# Substitutions in a minibinder against deoxyribodipyrimidine photolyase

The binder covers one face of an alanine-rich helix and the edge of a neighboring β-strand on its target, the DNA repair enzyme deoxyribodipyrimidine photolyase from Enterobacteriaceae.

Target sequence: MATHLVWLRTDLRIHDNLALAAACRDPQAQVLALYIATPGQWREHHLAPRQAAFIASHLQSLHTALAERSIPLWVEEADDFTASVERLADFCQQHQVSHLFYNYQYEFNERQRDAAVENTLRDVICQGFDDSVLLPPGSVLDRWRRNV

Starting 93-residue minibinder: GKEELFERAKELVKGEGVEIYEEDDYLVLQKENFFLVLKVDEDDGFEALAVILRREGTGWQVLASQPDIPEEETAEIFEEFIEKMLNYVEENR

A model of the two together, with the target as the first chain:
């Protein structure tokens, strides 16, 4: 039984989500979803009850939609991108994740984080997806230049 | 209203070893590493939700959620979620 992980970043949705669709393609796979919160949203929520309230107020609709498809939603916190990579790796080991699915982000720091994930998770098959709107004809290959 | 709903929830957990945190529109009921969040907001019409979470280190798993609870069902659903949280605590993981 393979365990697939959908790593959600800014793509907190179930519709038009290429990574989620790919993770769910194999009906024999168990699918988990993980969101890792960054410090900007969490600095005001030092106490566990306040963090719980924040999750409830911002993520309950996503959880409801995922639960209809039997996909558990996990939420973790990381102080920076390096900590995010470590948390993702620990999560994958703890849950025996075999395949990691995510939608590409094109900003420089996010690309560095995602590359570190692929280099760190050697036991996990990582699959990234391009769900962005393509640029006009003649500019498809230029999408990477703005992020460098 | 919110005050009556939250006071009923607090009464239901009396003697169950539940820690109570109340702030703004939220009532948070905690036992061990399980958290039940109840929200009631009446400012722009009635809005209520219930969510159960389990804390694992610094991470969270969302175990159950119900958004958009109708006003006439809120007391019953809050009671159901309280029972559900207490059952999670009693079960082994």
């Amino acid at each position: 039984m393979a365990t697939h992980l959908v790593w959600l970043r800014t793509d907190l949705r179930i519709h038009d989500n290429l990574a989620l669709a790919a993770a769910c393609r194999d009906p024999q796979a168990q699918v988990l979803a993980l969101y890792i919160a960054t410090p900007g949203q969490w600095r005001e929520h030092h106490l566990a009850p306040r963090q719980a309230a924040f999750i409830a107020s911002h993520l309950q609709s996503l959880h409801t939609a995922l639960a209809e498809r039997s996909i558990p939603l996990w939420v973790e916190e990381a102080d920076d991108f390096t900590a995010s990579v470590e948390r993702l790796a620990d999560f994958c080991q703890q849950h025996q994740v075999s395949h990691l699915f995510y939608n590409y982000q094109y900003e420089f720091n996010e690309r560095q984080r995602d590359a570190a994930v692929e280099n760190t998770l050697r036991d996990v098959i990582c699959q990234g997806f391009d769900d962005s709107v393509l640029l006009p004809p003649g500019s498809v290959l230029d999408r990477w230049r703005r992020n460098v | 209203g919110k005050e009556e709903l939250f006071e009923r929830a607090k009464e239901l957990v009396k003697g169950e070893g539940v820690e109570i945190y109340e702030e703004d529109d939220y009532l948070v009921l905690q036992k061990e590493n399980f958290f039940l969040v109840l929200k009631v907001d009446e400012d722009d019409g009635f809005e209520a939700l219930a969510v159960i979470l389990r804390r694992e280190g610094t991470g969270w798993q969302v175990l159950a959620s119900q958004p958009d609870i109708p006003e006439e069902e809120t007391a019953e659903i809050f009671e159901e979620f309280i029972e559900k949280m207490l059952n999670y605590v009693e079960e082994n993981r």

The binder's β-sheet lies across the target helix, from A48 to T64, and its fifth strand pairs with the target backbone at L73 and V75. Each step alters the best design so far, called the template, and is compared with it. All structures and binding effects here are computed, and experiments might show otherwise.

## Step 1: T58D

T58D, in a binder loop, is predicted to be neutral. The threonine hydrogen-bonds to target R87, whereas the aspartate only grazes target E76 and E77. That hydrogen bond appears dispensable, and the template is unchanged.

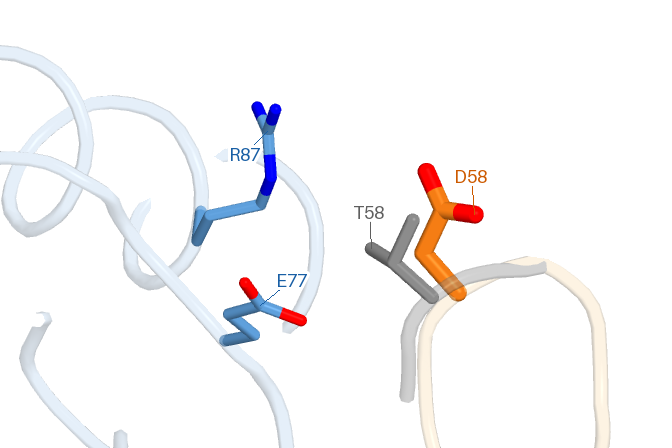
T58D near target E77 and R87, with the old side chain in gray, the new one in orange and target residues in blue. The close-ups each come from a single predicted structure, whose polar contacts are dashed; the text follows the consensus of the predictions, so the two can differ.

## Step 2: L49F

L49F, on the binder's fourth strand, is predicted to improve binding. Leucine rests against target Q60 alone, while phenylalanine also reaches A56 and S57. The broad ring plausibly covers helix surface that these small side chains leave exposed. F49 enters the template.

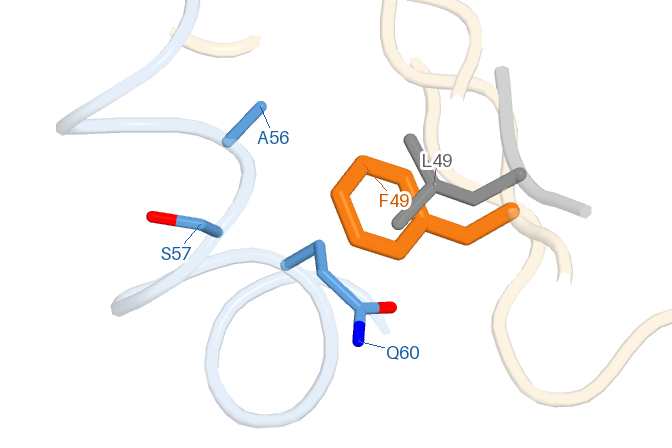
L49F beside target A56, S57 and Q60.

## Step 3: T58L

The loop substitution T58L leaves predicted binding about the same and is not kept. In the current template, T58 hydrogen-bonds to target E76; leucine finds no consistent partner. Again, the threonine's polar contact seems to contribute little.

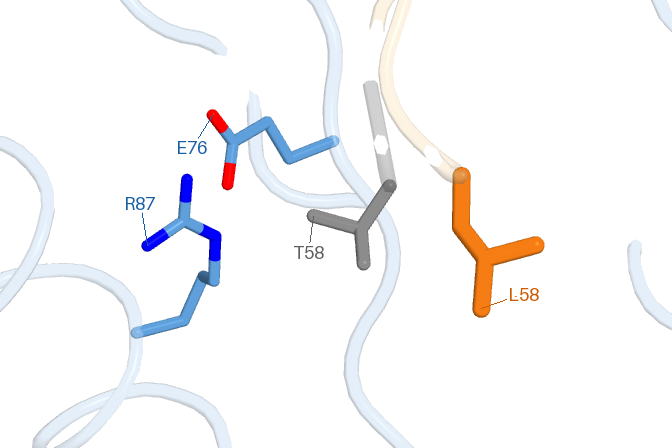
T58L with target E76 and R87.

## Step 4: W60R

W60R, on the fifth strand, is predicted to impair binding. Tryptophan lies against target A48, Q51, A52 and I55. Arginine preserves the I55 contact, the hydrogen bond to Q51 and the backbone pairing with V75. It also touches target W42 and forms a salt bridge with E77, while the backbone of binder G59 gains a hydrogen bond to target E76.

These additions apparently cannot replace the fit of the large, flat indole against the helix and its alanines. The template keeps W60.

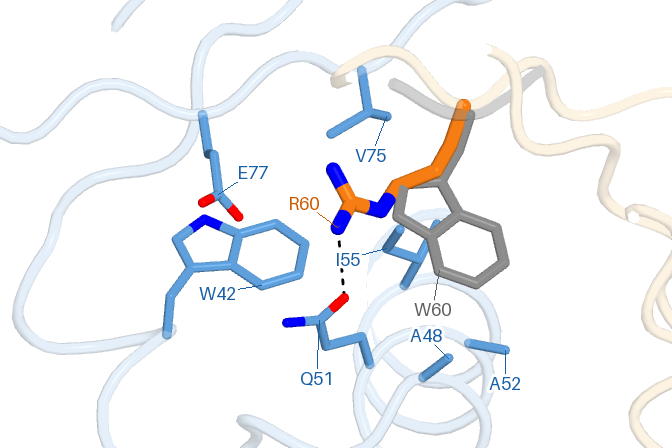
W60R among target W42, A48, Q51, A52, I55, V75 and E77.

## Step 5: R55V and V62M

Together, R55V and V62M come out far behind in the prediction and are dropped. In the template, R55 on the fourth strand merely brushes target A48 and Q51. V62, on the fifth, nestles against target H63 and L73 and hydrogen-bonds to both through its backbone.

The variant cannot be placed reliably, so its contacts are unknown. A long, flexible methionine might disturb the strand pairing, but the loss of R55 could also matter.

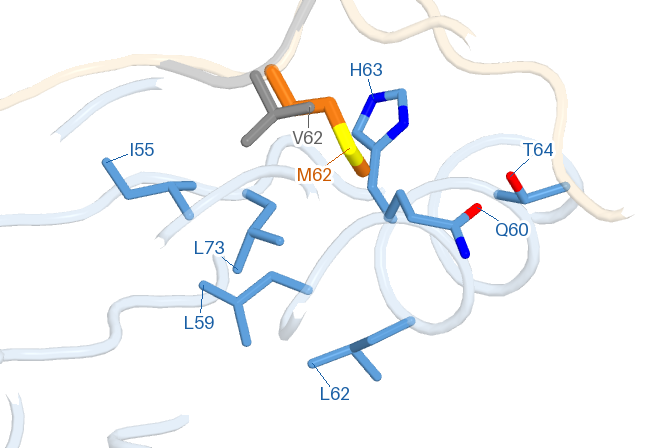
V62M laid onto the template's pose, with target I55, L59, Q60, L62, H63, T64 and L73.

## Step 6: F49R

F49R is strongly disfavored by the calculation. The ring that covers target A56, S57 and Q60 gives way to a flexible, charged side chain, and no dependable binding arrangement emerges. Since both leucine and phenylalanine are accommodated, the site probably needs a nonpolar residue. F49 stays.

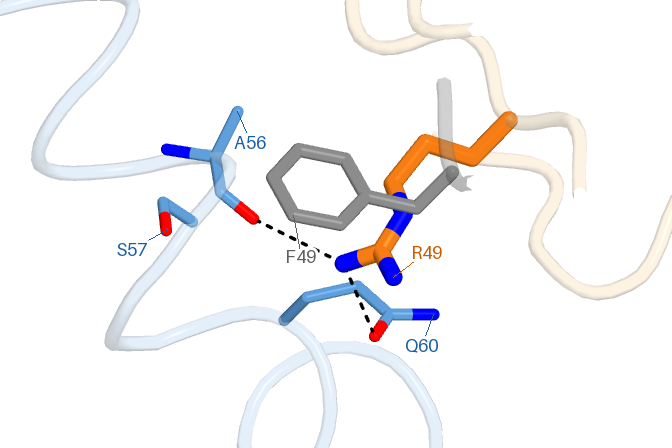
F49R with target A56, S57 and Q60.

## Step 7: S65N

S65N, on the fifth strand, is predicted to diminish binding sharply. The serine sits against target H63 and hydrogen-bonds to H63, T64 and the backbone of Q60. With asparagine, the binder's position becomes uncertain. The amide is also polar, but may be too bulky for a space that suits a hydroxyl. S65 is retained.

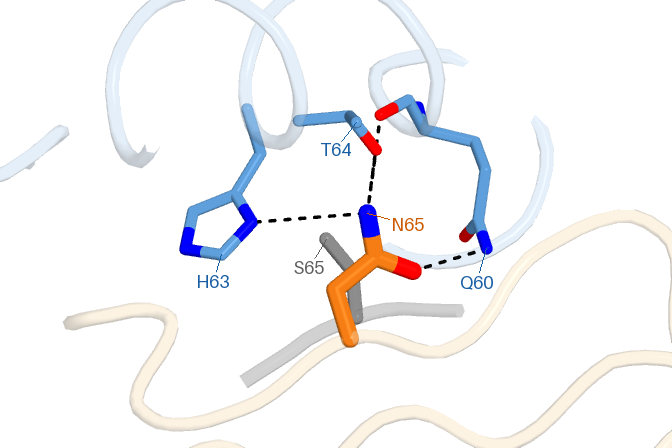
S65N with target Q60, H63 and T64.

## Step 8: G59N and V62E

The fifth-strand pair G59N and V62E is predicted to be highly deleterious and is discarded. Binder G59 lightly touches target V75 and E76, while V62 adjoins target H63 and L73. The variant yields no trustworthy model of the complex. Burying a carboxylate beside L73 could be costly, as could losing glycine's backbone freedom; this step cannot separate the two.

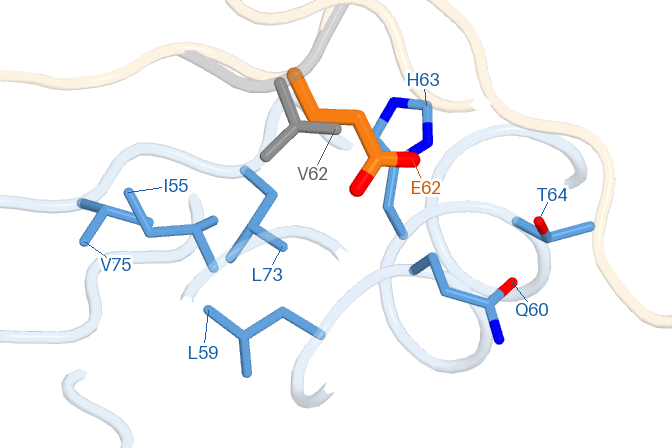
V62E laid onto the template's pose, with target I55, L59, Q60, H63, T64, L73 and V75.

## Step 9: E56W and V62H

Combining E56W with V62H is predicted to impair binding severely, so the template stands. E56, on the fourth strand, leans on target W74, and V62 meets target H63 and L73. The model is too uncertain to show what replaces these contacts. Histidine's polar ring may fit the valine site poorly, although the bulky tryptophan may share responsibility.

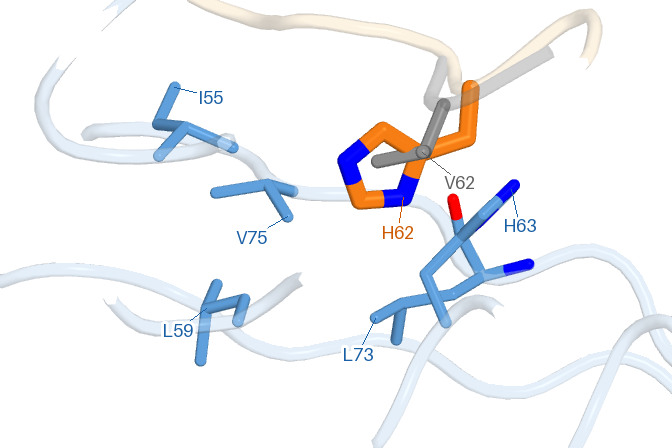
V62H with target I55, L59, H63, L73 and V75.

## Step 10: E23Q

E23Q, on the first strand, comes out level in the prediction. A salt bridge with target R50 becomes a hydrogen bond to the same residue, suggesting that a negative charge is not essential here. The template keeps E23.

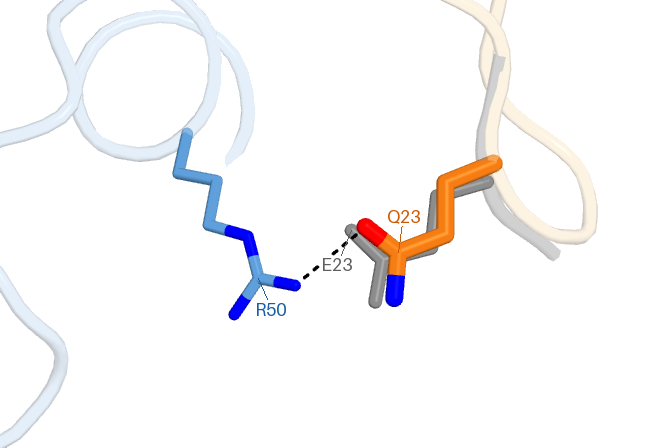
E23Q beside target R50.

## Step 11: T58R and A64E

T58R and A64E are jointly predicted to boost binding. In the loop, threonine's hydrogen bond to target E76 gives way to a salt bridge between R58 and target E77, despite the nearby positive charge of target R87. Position 64, on the fifth strand, only skims target H63 as either alanine or glutamate. Elsewhere, binder Y21 now touches target R50 and hydrogen-bonds to it.

The salt bridge is a plausible contributor, but neither substitution is tested alone. Both join the template.

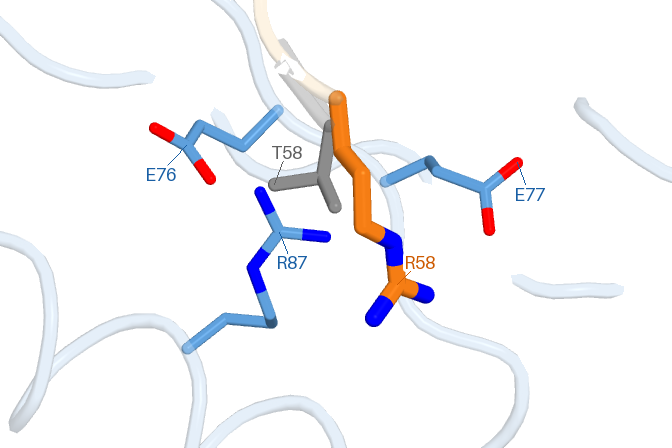
T58R with target E76, E77 and R87.

## Step 12: E23D

Predicted binding is essentially unchanged by E23D, which is not adopted. The shorter aspartate loses the salt bridge and scarcely reaches target R50. Like the glutamine variant, it suggests that this ion pair matters little.

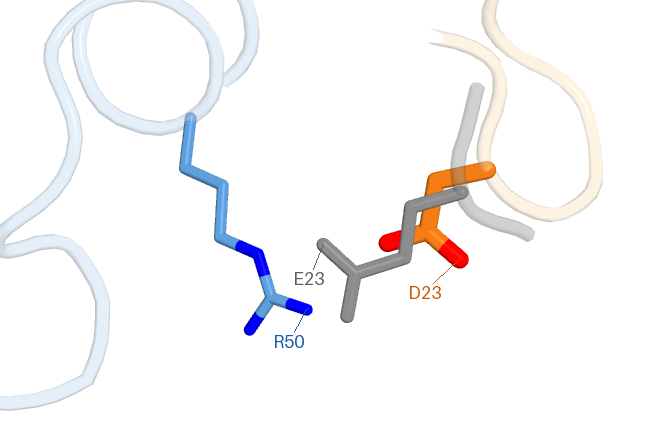
E23D beside target R50.

## Step 13: Q61I and Q66L

Q61I and Q66L, both on the fifth strand, are predicted to be neutral as a pair. Isoleucine lies against target W74 as glutamine does, and position 66 stays at the fringe of target Q60. Binder R58 gains packing against target E77, but S65 loses its contacts with target Q60, and P67 loses touch with target T64. The more hydrophobic side chains find no new partners, and neither is kept.

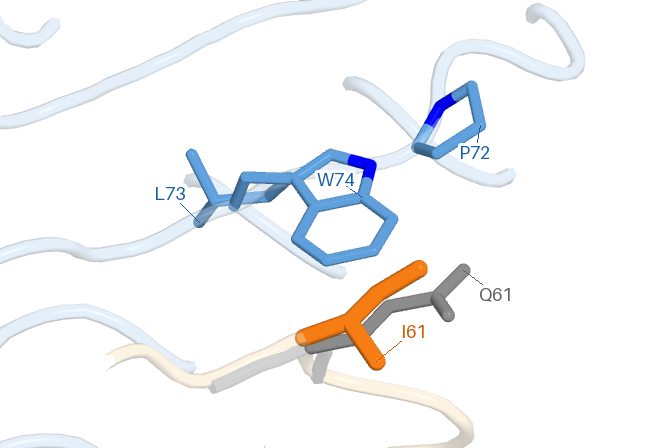
Q61I with target P72, L73 and W74.

## Step 14: V62L

V62L is favored by the calculation and is carried forward. Leucine preserves valine's packing and backbone hydrogen bonds with target H63 and L73, and extends to target I55 and L59. Its extra carbon probably fills the hydrophobic space between helix and strand more completely.

This apparently outweighs losses nearby: binder L53 parts from target A52, and S65 gives up its hydrogen bonds to target T64 and the Q60 backbone.

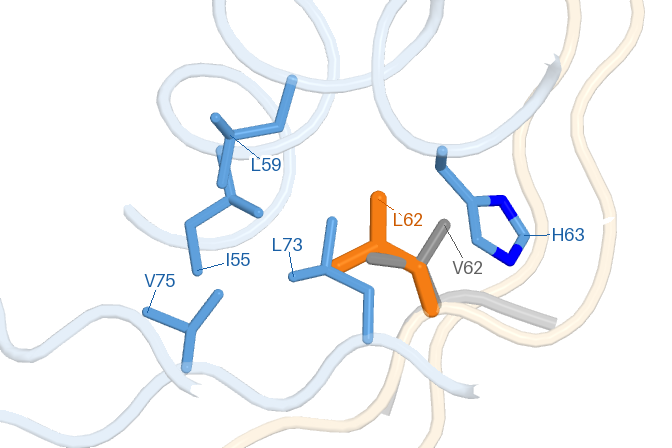
V62L with target I55, L59, H63, L73 and V75.

## Step 15: R55N and L62Q

With R55N and L62Q, the design comes out far behind in the prediction, and both are rejected. R55 touches target A48, whereas N55 has no lasting contact. Q62 lies against target Q60 and H63, without leucine's backbone hydrogen bonds or its contacts with I55, L59 and L73. Also lost are the salt bridge from R58 to target E77 and the hydrogen bonds from W60 to target Q51 and from S65 to target H63.

A polar amide may be unable to hold the hydrophobic site, loosening the whole strand, though R55N cannot be excluded as a cause.

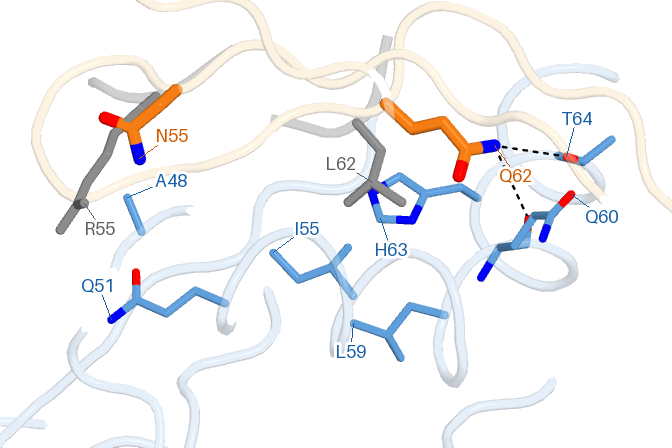
L62Q and R55N with target A48, Q51, I55, L59, Q60, H63 and T64.

## The design with L49F, T58R, V62L and A64E

The best design overall is that of step 14, which comes out far ahead of the start in the prediction and has a confidently modelled interface.

Final sequence: GKEELFERAKELVKGEGVEIYEEDDYLVLQKENFFLVLKVDEDDGFEAFAVILRREGRGWQLLESQPDIPEEETAEIFEEFIEKMLNYVEENR

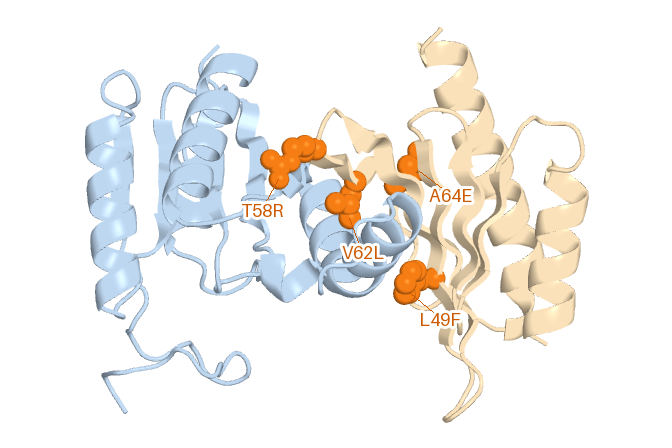
The final complex, with the target in pale blue, the binder in pale orange and side chains that differ from the start as orange spheres.

## What this target wants from a binder

The predictions favor a sheet that lays nonpolar side chains over the target helix while pairing its edge with target L73 and V75. They prefer phenylalanine at binder position 49, tryptophan at 60 and leucine at 62, with a small serine at 65 beside target H63. Binder Y26, V28, F35, V37, V51 and L53 cover more of the helix, although alternatives there are untested.

The periphery appears more tolerant. Binder position 23 accepts glutamine or aspartate, position 58 accepts varied chemistry, and making 61 and 66 hydrophobic together brings no predicted gain. R58 and E64 are favored as a pair.

The predictions argue against arginine at 49 or 60, even where it adds a salt bridge, and against asparagine at 65. Methionine, glutamate, histidine and glutamine at 62 also warrant caution, though each appears only alongside another substitution. That position seems to need a branched, nonpolar side chain, preferably one long enough to reach target I55 and L59.